The target is sulfite reductase from an unclassified Thermopetrobacter.

Target sequence: MPTTIQHIIHPGATSDTPEFPDAPPEWSPAMAVERAKELGIEMTDEIREVIRVLQGAYRDEPEPPLRRLHDALEGRFAKQGGVKHLYAVFGRGPITAGCYLAGLQPPAGAVDQGFGSVA

Starting nanobody, numbered sequentially like the target: QVQLQESGGGLVQPGGSLRLSCAASGSTSGYIIRGWYRQAPGKQREPVAISLNSGTTAYAEPVKGRFTISRDNAQNKVYLQMNSLKPEDTAVYYCWLRGRSPRSQSWGQGTQVTVSS

Predicted starting complex, target first:
């Protein structure tokens, strides 16, 4: 079994095939659901994939810039219309809102809810 | 990227104390967990102590009350104060940083701690 330290740090990330393999510490899927309710966003499989993409960007780069997050989402959702599609799905900047759901701080230069389309 | 260098290991008698230090060179921006692992001869590497940026600290059960992790963010260092040392604490001790992803890790080279009468 994982040690008690590993359980505290990674409550959902110790399995062989976790749903969120790049989840930050002290984050859980239940927290994401509660945050989605707060924002009026339905927790769909698409929103879960946005969370996974954003968390994954931090795997290889501890502090990815805004462009890296944008390009990751643009690429993963290209067939659906990219970040423009995600803006419609979230009803606001998908990088800022997506990071909130994912337990991440948005990168410098991302604009919070009041400034619209920047991220 | 970041390079980690431990110091402060050595030979000490049972009941003695050591203070391990870990200096980081390069940027530690984006790393949110600092910690120490150890590997005794013939055993798997195991976590000893962690410090999260959130303020959370945690310790492996065998070291609770004897070991204290601390950090100096201005000097980009992390420490492990080891008191009441036992022969069972003999191991190579590794400094460890982790980013937000469990798969974003950086390791030091290790420093030997030997507790022997």
């Amino acid at each position: 079994m994982p040690t008690t330290i590993q359980h505290i740090i990674h409550p959902g990330a110790t399995s062989d095939t976790p749903e969120f393999p790049d989840a930050p510490p002290e984050w859980s899927p239940a927290m994401a659901v509660e945050r989605a309710k707060e924002l009026g966003i339905e927790m769909t499989d698409e929103i879960r994939e946005v969370i996974r993409v954003l968390q994954g960007a931090y795997r290889d780069e501890p502090e990815p810039p805004l462009r890296r997050l944008h390009d990751a989402l643009e690429g993963r959702f290209a067939k659906q219309g990219g970040v423009k599609h995600l803006y419609a799905v979230f009803g606001r900047g998908p990088i800022t809102a997506g990071c909130y759901l994912a337990g991440l701080q948005p990168p410098a230069g991302a604009v919070d809810q009041g400034f619209g389309s920047v991220a | 990227q970041v390079q980690l260098q431990e110091s402060g290991g050595g030979l000490v008698q049972p009941g003695g104390s050591l203070r391990l230090s870990c200096a980081a060179s390069g940027s530690t921006s984006g790393y949110i967990i600092r910690g120490w692992y150890r590997q005794a001869p013939g055993k798997q590497r195991e976590p000893v102590a962690i410090s999260l940026n959130s303020g959370t600290t945690a310790y492996a059960e065998p070291v609770k009350g004897r070991f204290t992790i601390s950090r100096d963010n201005a000097q980009n260092k992390v420490y492990l104060q080891m008191n009441s040392l036992k022969p069972e604490d003999t191991a190579v001790y590794y400094c460890w940083l982790r980013g937000r992803s469990p798969r974003s890790q950086s390791w030091g080279q290790g420093t030997q701690v030997t507790v022997s009468s």

Every structure and outcome here comes from a computer model, with nothing measured in the lab.

Q: Round 1 changes R to H at position 98 in CDR3, where the arginine only grazes target I9, H10 and A23 to P25. Is predicted binding better, worse or the same?

A: Far worse. The model cannot place the variant with confidence, so the starting design remains the parent. Such light contacts don't explain the drop, though histidine's shorter reach and mostly neutral charge may matter.

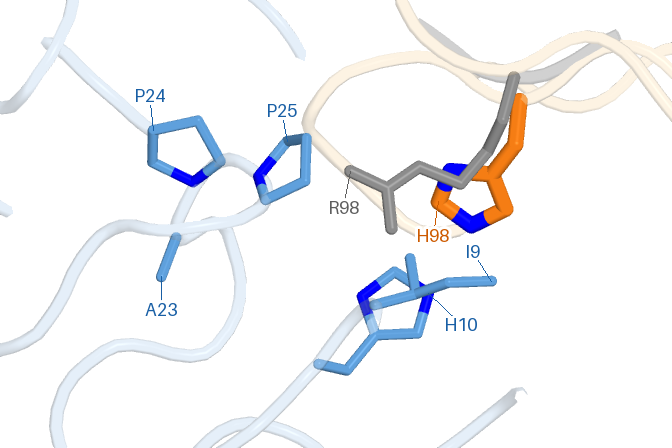
R to H at 98 on the parent's pose, near target I9, H10 and A23 to P25, with the old side chain gray, the new one orange and target residues blue. Here and below, any dashes link polar atoms that lie close in one sampled model; the discussion ignores those that don't recur across predictions.

Q: Round 2 changes I to L at position 32 (CDR1), A to L at 58 (CDR2) and R to Y at 100 (CDR3). I32 rests on target P25, and A58 brushes target I5 and I8. R100 lies against target Y58 and L104 and hydrogen-bonds to the P62 backbone. What is the net effect on predicted binding?

A: A large gain, and this becomes the parent. L32 stays on target P25, while the binder's L58 fills out against target T3, I5 and I8. Y100 sits among target P24, Y58 and L104 and hydrogen-bonds to the Q105 backbone. Both the leucine at 58 and the ring plausibly cover more hydrophobic surface, but no single change can claim the credit.

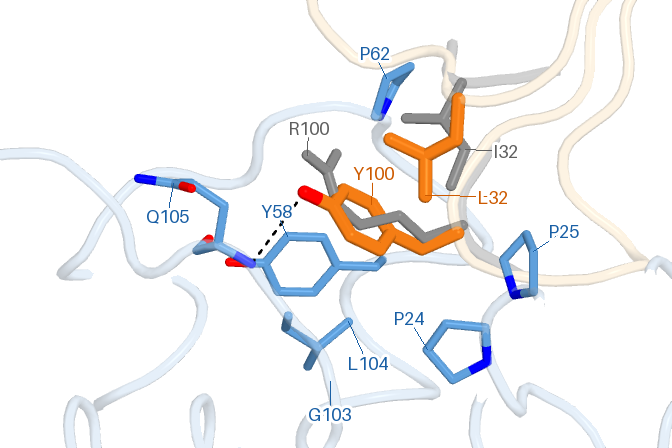
R to Y at 100 and I to L at 32, with target P24, P25, Y58, P62 and G103 to Q105.

Q: Round 3 changes S to G at position 101 in CDR3. The serine hydrogen-bonds to target D22 and presses on D22 and R59. True or false: predicted binding weakens.

A: False, it strengthens, and the glycine is carried forward. G101 makes a backbone-to-backbone hydrogen bond with target Y58, and Y100 gains contact with target G103 and Q105, although R103 loses its salt bridge to target D22. Removing the side chain probably lets the loop settle closer.

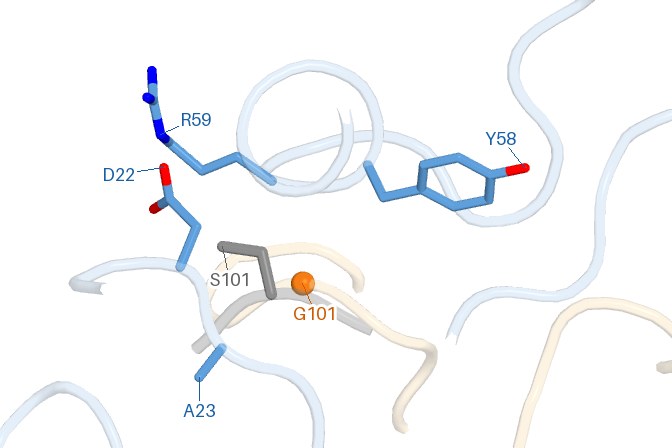
S to G at 101, with target D22, A23, Y58 and R59.

Q: Round 4 changes S to V at position 29, Y to R at 31 and I to K at 50. In CDR1, S29 hydrogen-bonds to target E63 and Y31 leans on target P62. In CDR2, I50 meets target I5 and I8. Is predicted binding better, worse or the same?

A: Far worse, with no reliable pose, so the parent stands. Valine lacks serine's hydroxyl, and two nonpolar contacts receive charged side chains. Any of these could contribute.

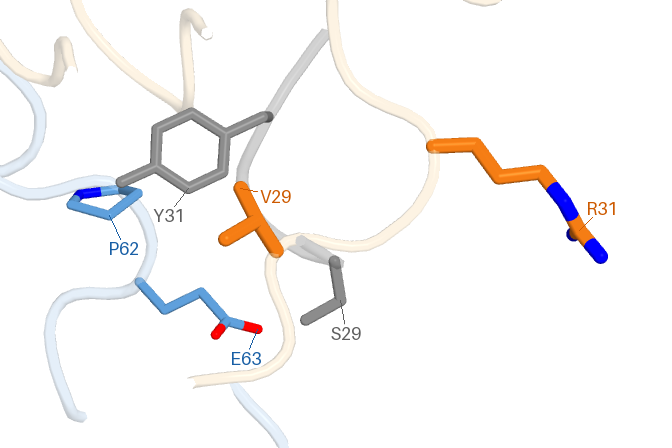
Y to R at 31 and S to V at 29 on the parent's pose, with target P62 and E63.

Q: Round 5 changes three CDR3 residues: R to T at position 98, G to A at 101 and R to P at 103. R98 now touches target I9 and P25 and hydrogen-bonds to the I9 backbone. G101 bonds to target Y58. R103 lies along target R59 and D60, with a backbone bond to the first and a salt bridge to the second. What is the predicted net effect?

A: A large loss, and the model finds no convincing complex. Proline has no backbone NH to donate and may distort the loop, but the other changes are suspects too.

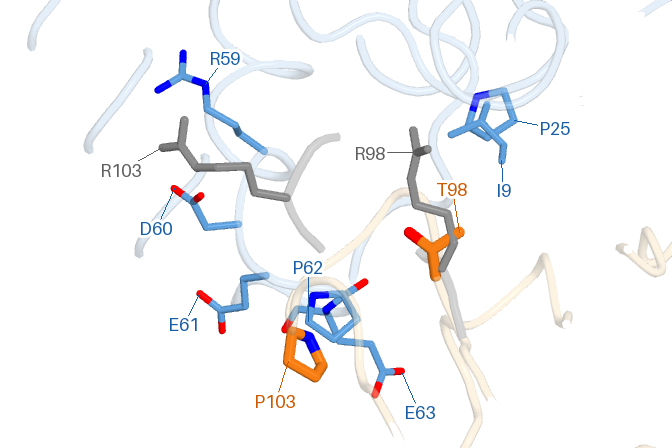
R to P at 103 and R to T at 98 on the parent's pose, with target I9, P25 and R59 to E63.

Q: Round 6 changes only R to A at position 103, the residue lying along target R59 and D60. True or false: the model expects a weaker binder.

A: True, so the parent stays. Alanine hardly reaches either residue, and both the salt bridge and the backbone bond disappear. A longer side chain may help hold this stretch against the target.

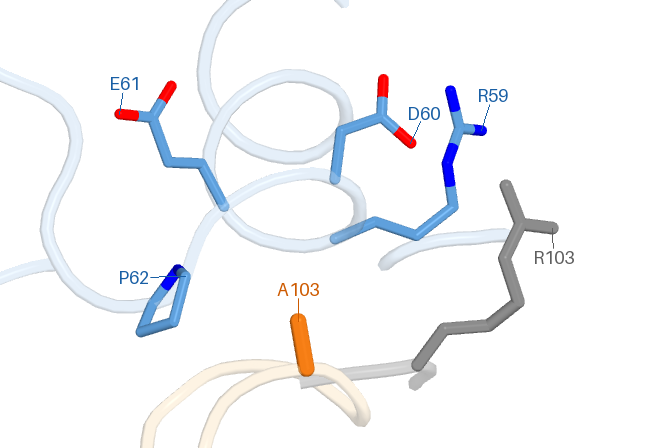
R to A at 103, with target R59 to P62.

Q: Round 7 changes G to L at position 30 and Y to L at 100. G30, in CDR1, skims target P62 and E63. Y100 nestles among target P24, Y58 and G103 to Q105. Is predicted binding better, worse or the same?

A: Far worse, without a trustworthy pose. Leucine may fill the site less well than a flat ring, or CDR1 may need its flexible glycine.

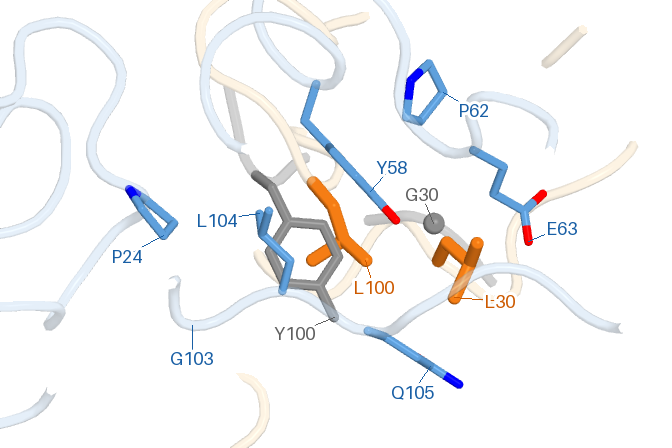
Y to L at 100 and G to L at 30 on the parent's pose, with target P24, Y58, P62, E63 and G103 to Q105.

Q: Round 8 changes L to Y at position 52 and Y to V at 59, both in CDR2. L52 sits against target I8 and E26, while the binder's Y59 just reaches target I5. What is the predicted net effect?

A: A large loss. The nanobody shifts, putting Y52 on target F115 and leaving V59 without a lasting contact. The ring may be too bulky for leucine's old spot.

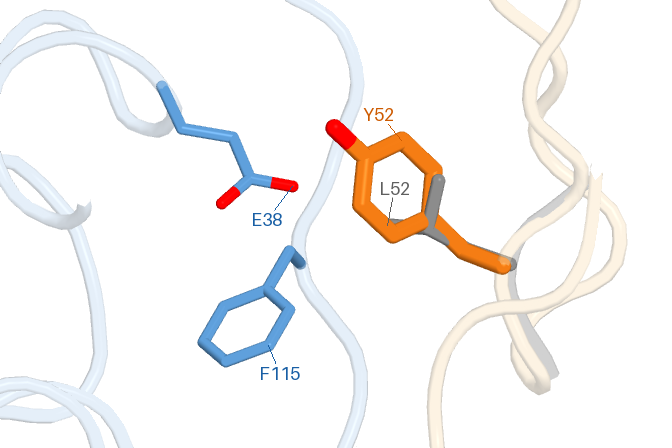
L to Y at 52, with the parent laid onto the variant's pose and target E38 and F115 drawn.

Q: Round 9 changes L to K at position 52 and G to Y at 99. L52 touches target I8 and E26, and G99, in CDR3, lightly meets target P25. True or false: predicted binding weakens.

A: True, and by a lot. No dependable pose emerges. Lysine might seem a good partner for target E26, but it could suit I8 poorly, and tyrosine could crowd the CDR3 loop.

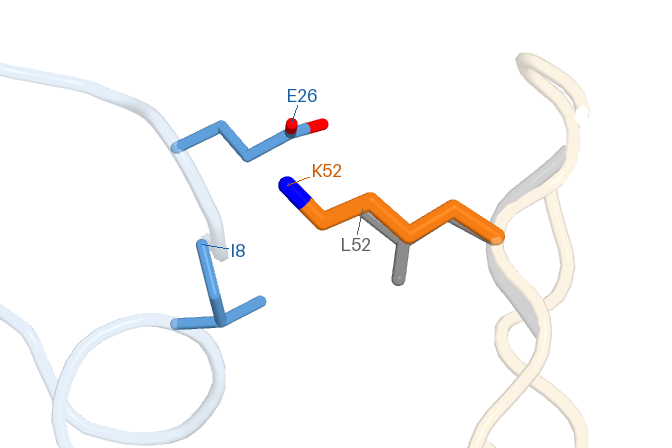
L to K at 52 on the parent's pose, with target I8 and E26.

Q: Round 10 changes S to N at position 27, S to I at 29 and R to T at 103. In CDR1, S27 grazes target E63 and S29 hydrogen-bonds to it. R103 runs along target R59 and D60. Is predicted binding better, worse or the same?

A: Far worse. N27 takes over the bond to target E63, and I29 rests against that residue. T103 hydrogen-bonds to the target R59 backbone but gives up the packing and salt bridge, while R98 loses its bond to target I9. The new hydrogen bonds apparently cannot cover these losses.

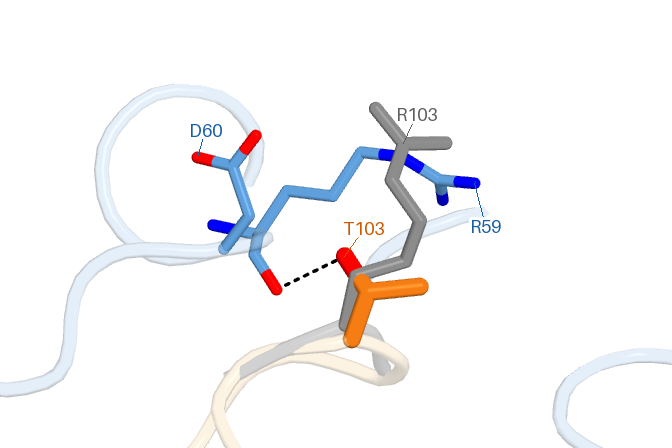
R to T at 103, with target R59 and D60.

Q: Round 11 changes G to Q at position 30, Y to S at 31 and Y to G at 59. G30 skims target P62 and E63, Y31 leans on P62, and the binder's Y59 brushes target I5. What is the predicted net effect?

A: A loss. Q30 reaches target E63 and G59 stays near target I5, but S31 has no consistent partner. G101 and R103 also lose their backbone bonds to the target, suggesting the disturbance spreads to CDR3.

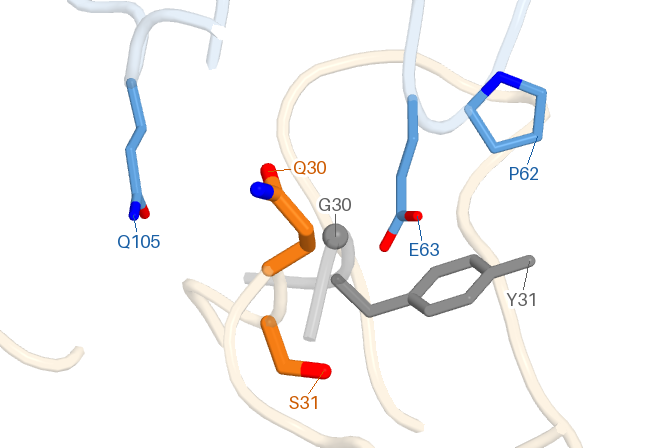
G to Q at 30 and Y to S at 31, with target P62, E63 and Q105.

Q: Round 12 changes Y to T at position 100, G to K at 101 and P to V at 102. Y100 fills the site around target P24, Y58 and L104. G101 bonds to the target Y58 backbone, and P102 rests on target D22 and R59. True or false: predicted binding weakens.

A: True, greatly. T100 bonds to the target Y58 backbone but packs only against P24. K101 turns toward target P21, D22 and R59, and V102 loses regular contact. The loop probably no longer fits snugly, and extra CDR1 bonds to target E63 don't rescue it.

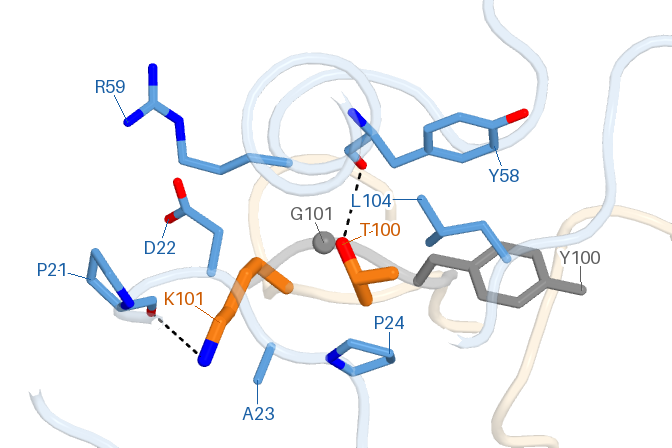
Y to T at 100 and G to K at 101, with target P21 to P24, Y58, R59 and L104.

Q: Round 13 changes L to Q at position 32, I to W at 50 and Y to L at 59. L32 touches target P25, I50 meets target I5 and I8, and the binder's Y59 brushes I5. Is predicted binding better, worse or the same?

A: About the same, so the parent is kept. Q32 still touches target P25, W50 rests on target I5, and L59 stays peripheral. These positions seem tolerant, though gains and losses could be cancelling.

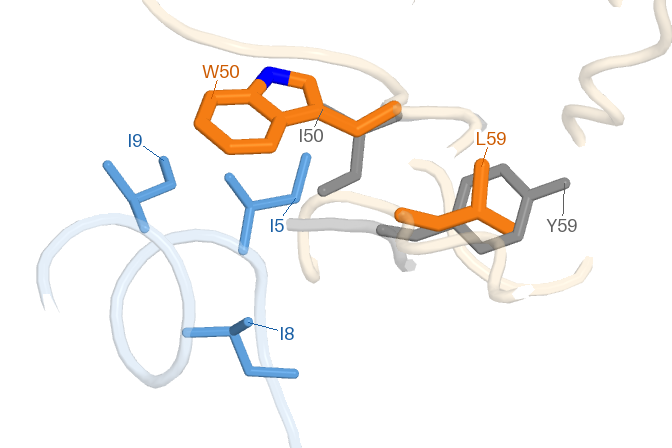
I to W at 50 and Y to L at 59, with target I5, I8 and I9.

Q: Round 14 changes R to L at position 103 alone. The arginine forms a salt bridge with target D60 but also sits near the like charge of target R59. What is the predicted net effect?

A: Essentially none, and R103 stays. Leucine keeps the backbone bond to target R59 and the packing along R59 and D60. Together with the alanine result, this suggests that size matters more than charge here, perhaps because arginine's attraction and repulsion offset each other.

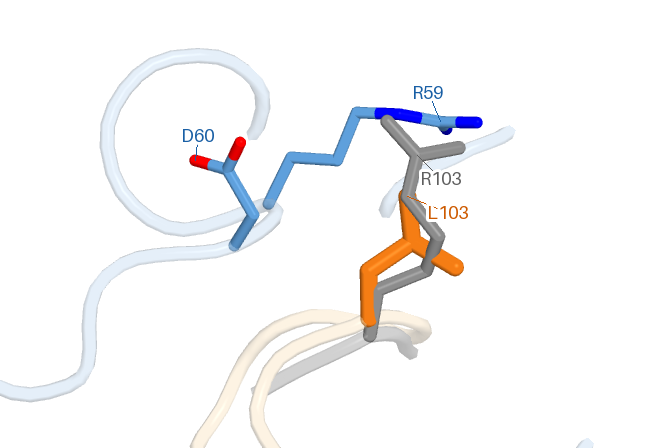
R to L at 103, with target R59 and D60.

Q: Round 15 changes L to Q at position 32 and Y to F at 100. L32 rests on target P25, and Y100 sits among target P24, Y58 and G103 to Q105. True or false: predicted binding weakens.

A: False, it strengthens, giving a new parent. F100 keeps all of tyrosine's neighbours, so the hydroxyl looks dispensable. Q32 drifts out of contact, while S54 and T56 gain hydrogen bonds to target E26. Phenylalanine may suit this largely nonpolar site better, but neither change is tested alone.

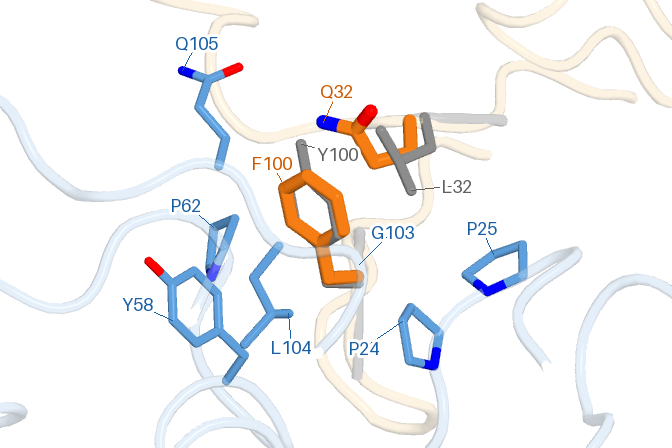
Y to F at 100 and L to Q at 32, with target P24, P25, Y58, P62 and G103 to Q105.

Q: Round 16 changes R to Y at position 98 and S to G at 104, both in CDR3. R98 bonds to the target I9 backbone and touches P25. S104 makes a backbone bond with target R59 and lies along D60 to P62. Is predicted binding better, worse or the same?

A: Far worse, with no credible placement. As in the earlier replacements of R98, losing its long, hydrogen-bonding side chain may be costly. Glycine at 104 could also loosen the loop.

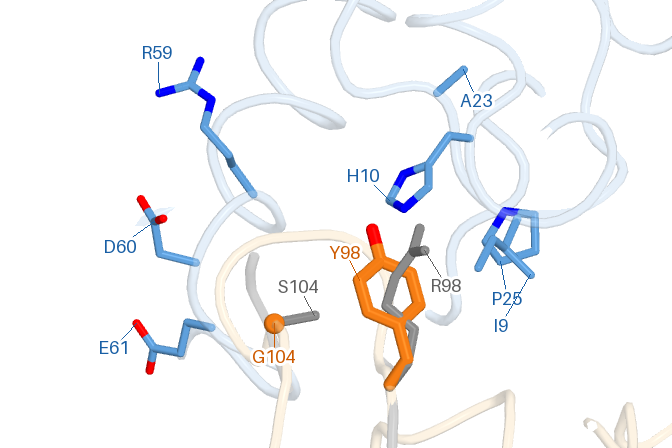
R to Y at 98 and S to G at 104 on the parent's pose, with target I9, H10, A23, P25 and R59 to E61.

Q: Round 17 changes L to I at position 52 and G to L at 101. L52 touches target I8 and E26, and G101 bonds to the target Y58 backbone. What is the predicted net effect?

A: A large loss, and the pose is again uncertain. Leucine probably crowds the close approach that glycine allows, although isoleucine's different branching at 52 may contribute.

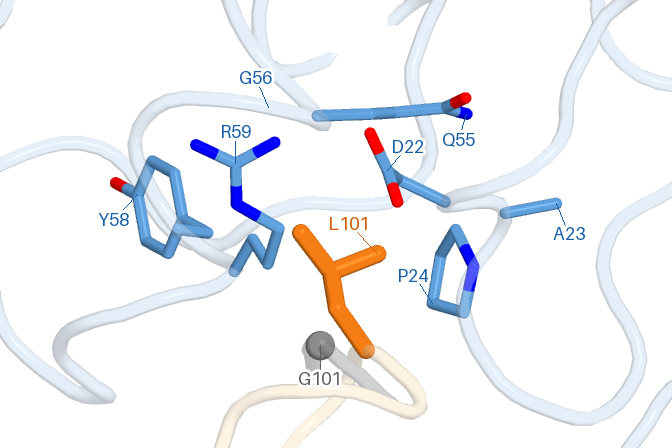
G to L at 101, with target D22 to P24, Q55, G56, Y58 and R59.

The best design comes from round 15. It differs from the start by Q32, L58, F100 and G101, has a confidently modelled interface, and is predicted to bind far better.

Final sequence: QVQLQESGGGLVQPGGSLRLSCAASGSTSGYQIRGWYRQAPGKQREPVAISLNSGTTLYAEPVKGRFTISRDNAQNKVYLQMNSLKPEDTAVYYCWLRGFGPRSQSWGQGTQVTVSS

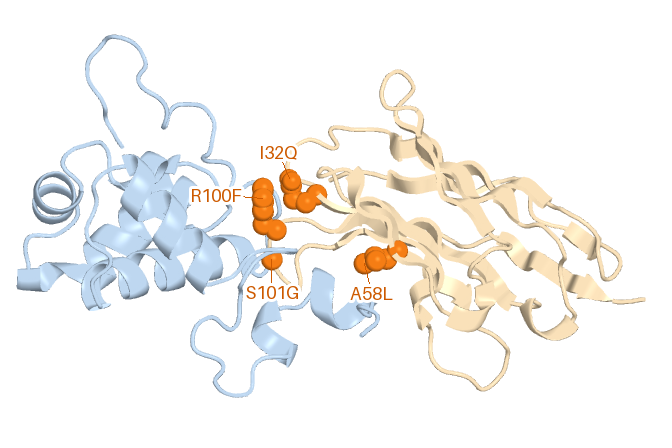
The final complex, with the target pale blue, the binder pale orange and side chains that differ from the start as orange spheres.

The predictions favor a binder with a closely fitted CDR3. That means an aromatic ring at 100 against target P24, Y58 and L104, and glycine at 101 beside the target Y58 backbone. It also means arginine at 98, reaching target I9 and P25, and a substantial side chain at 103 along target R59 and D60, where leucine does about as well as arginine.

Around that loop, the favored designs cover target I5 and I8 with hydrophobic residues at binder positions 50, 52 and 58. Small polar residues at 29, 54 and 56 hydrogen-bond to target E63 and E26, and Y31 rests on target P62.

The single changes argue against histidine at 98, serine at 101 and alanine at 103. The combined changes, where blame is less certain, caution against bulk at 99 or 101, dropping the ring at 31 or 100, putting lysine at 50, and replacing L52.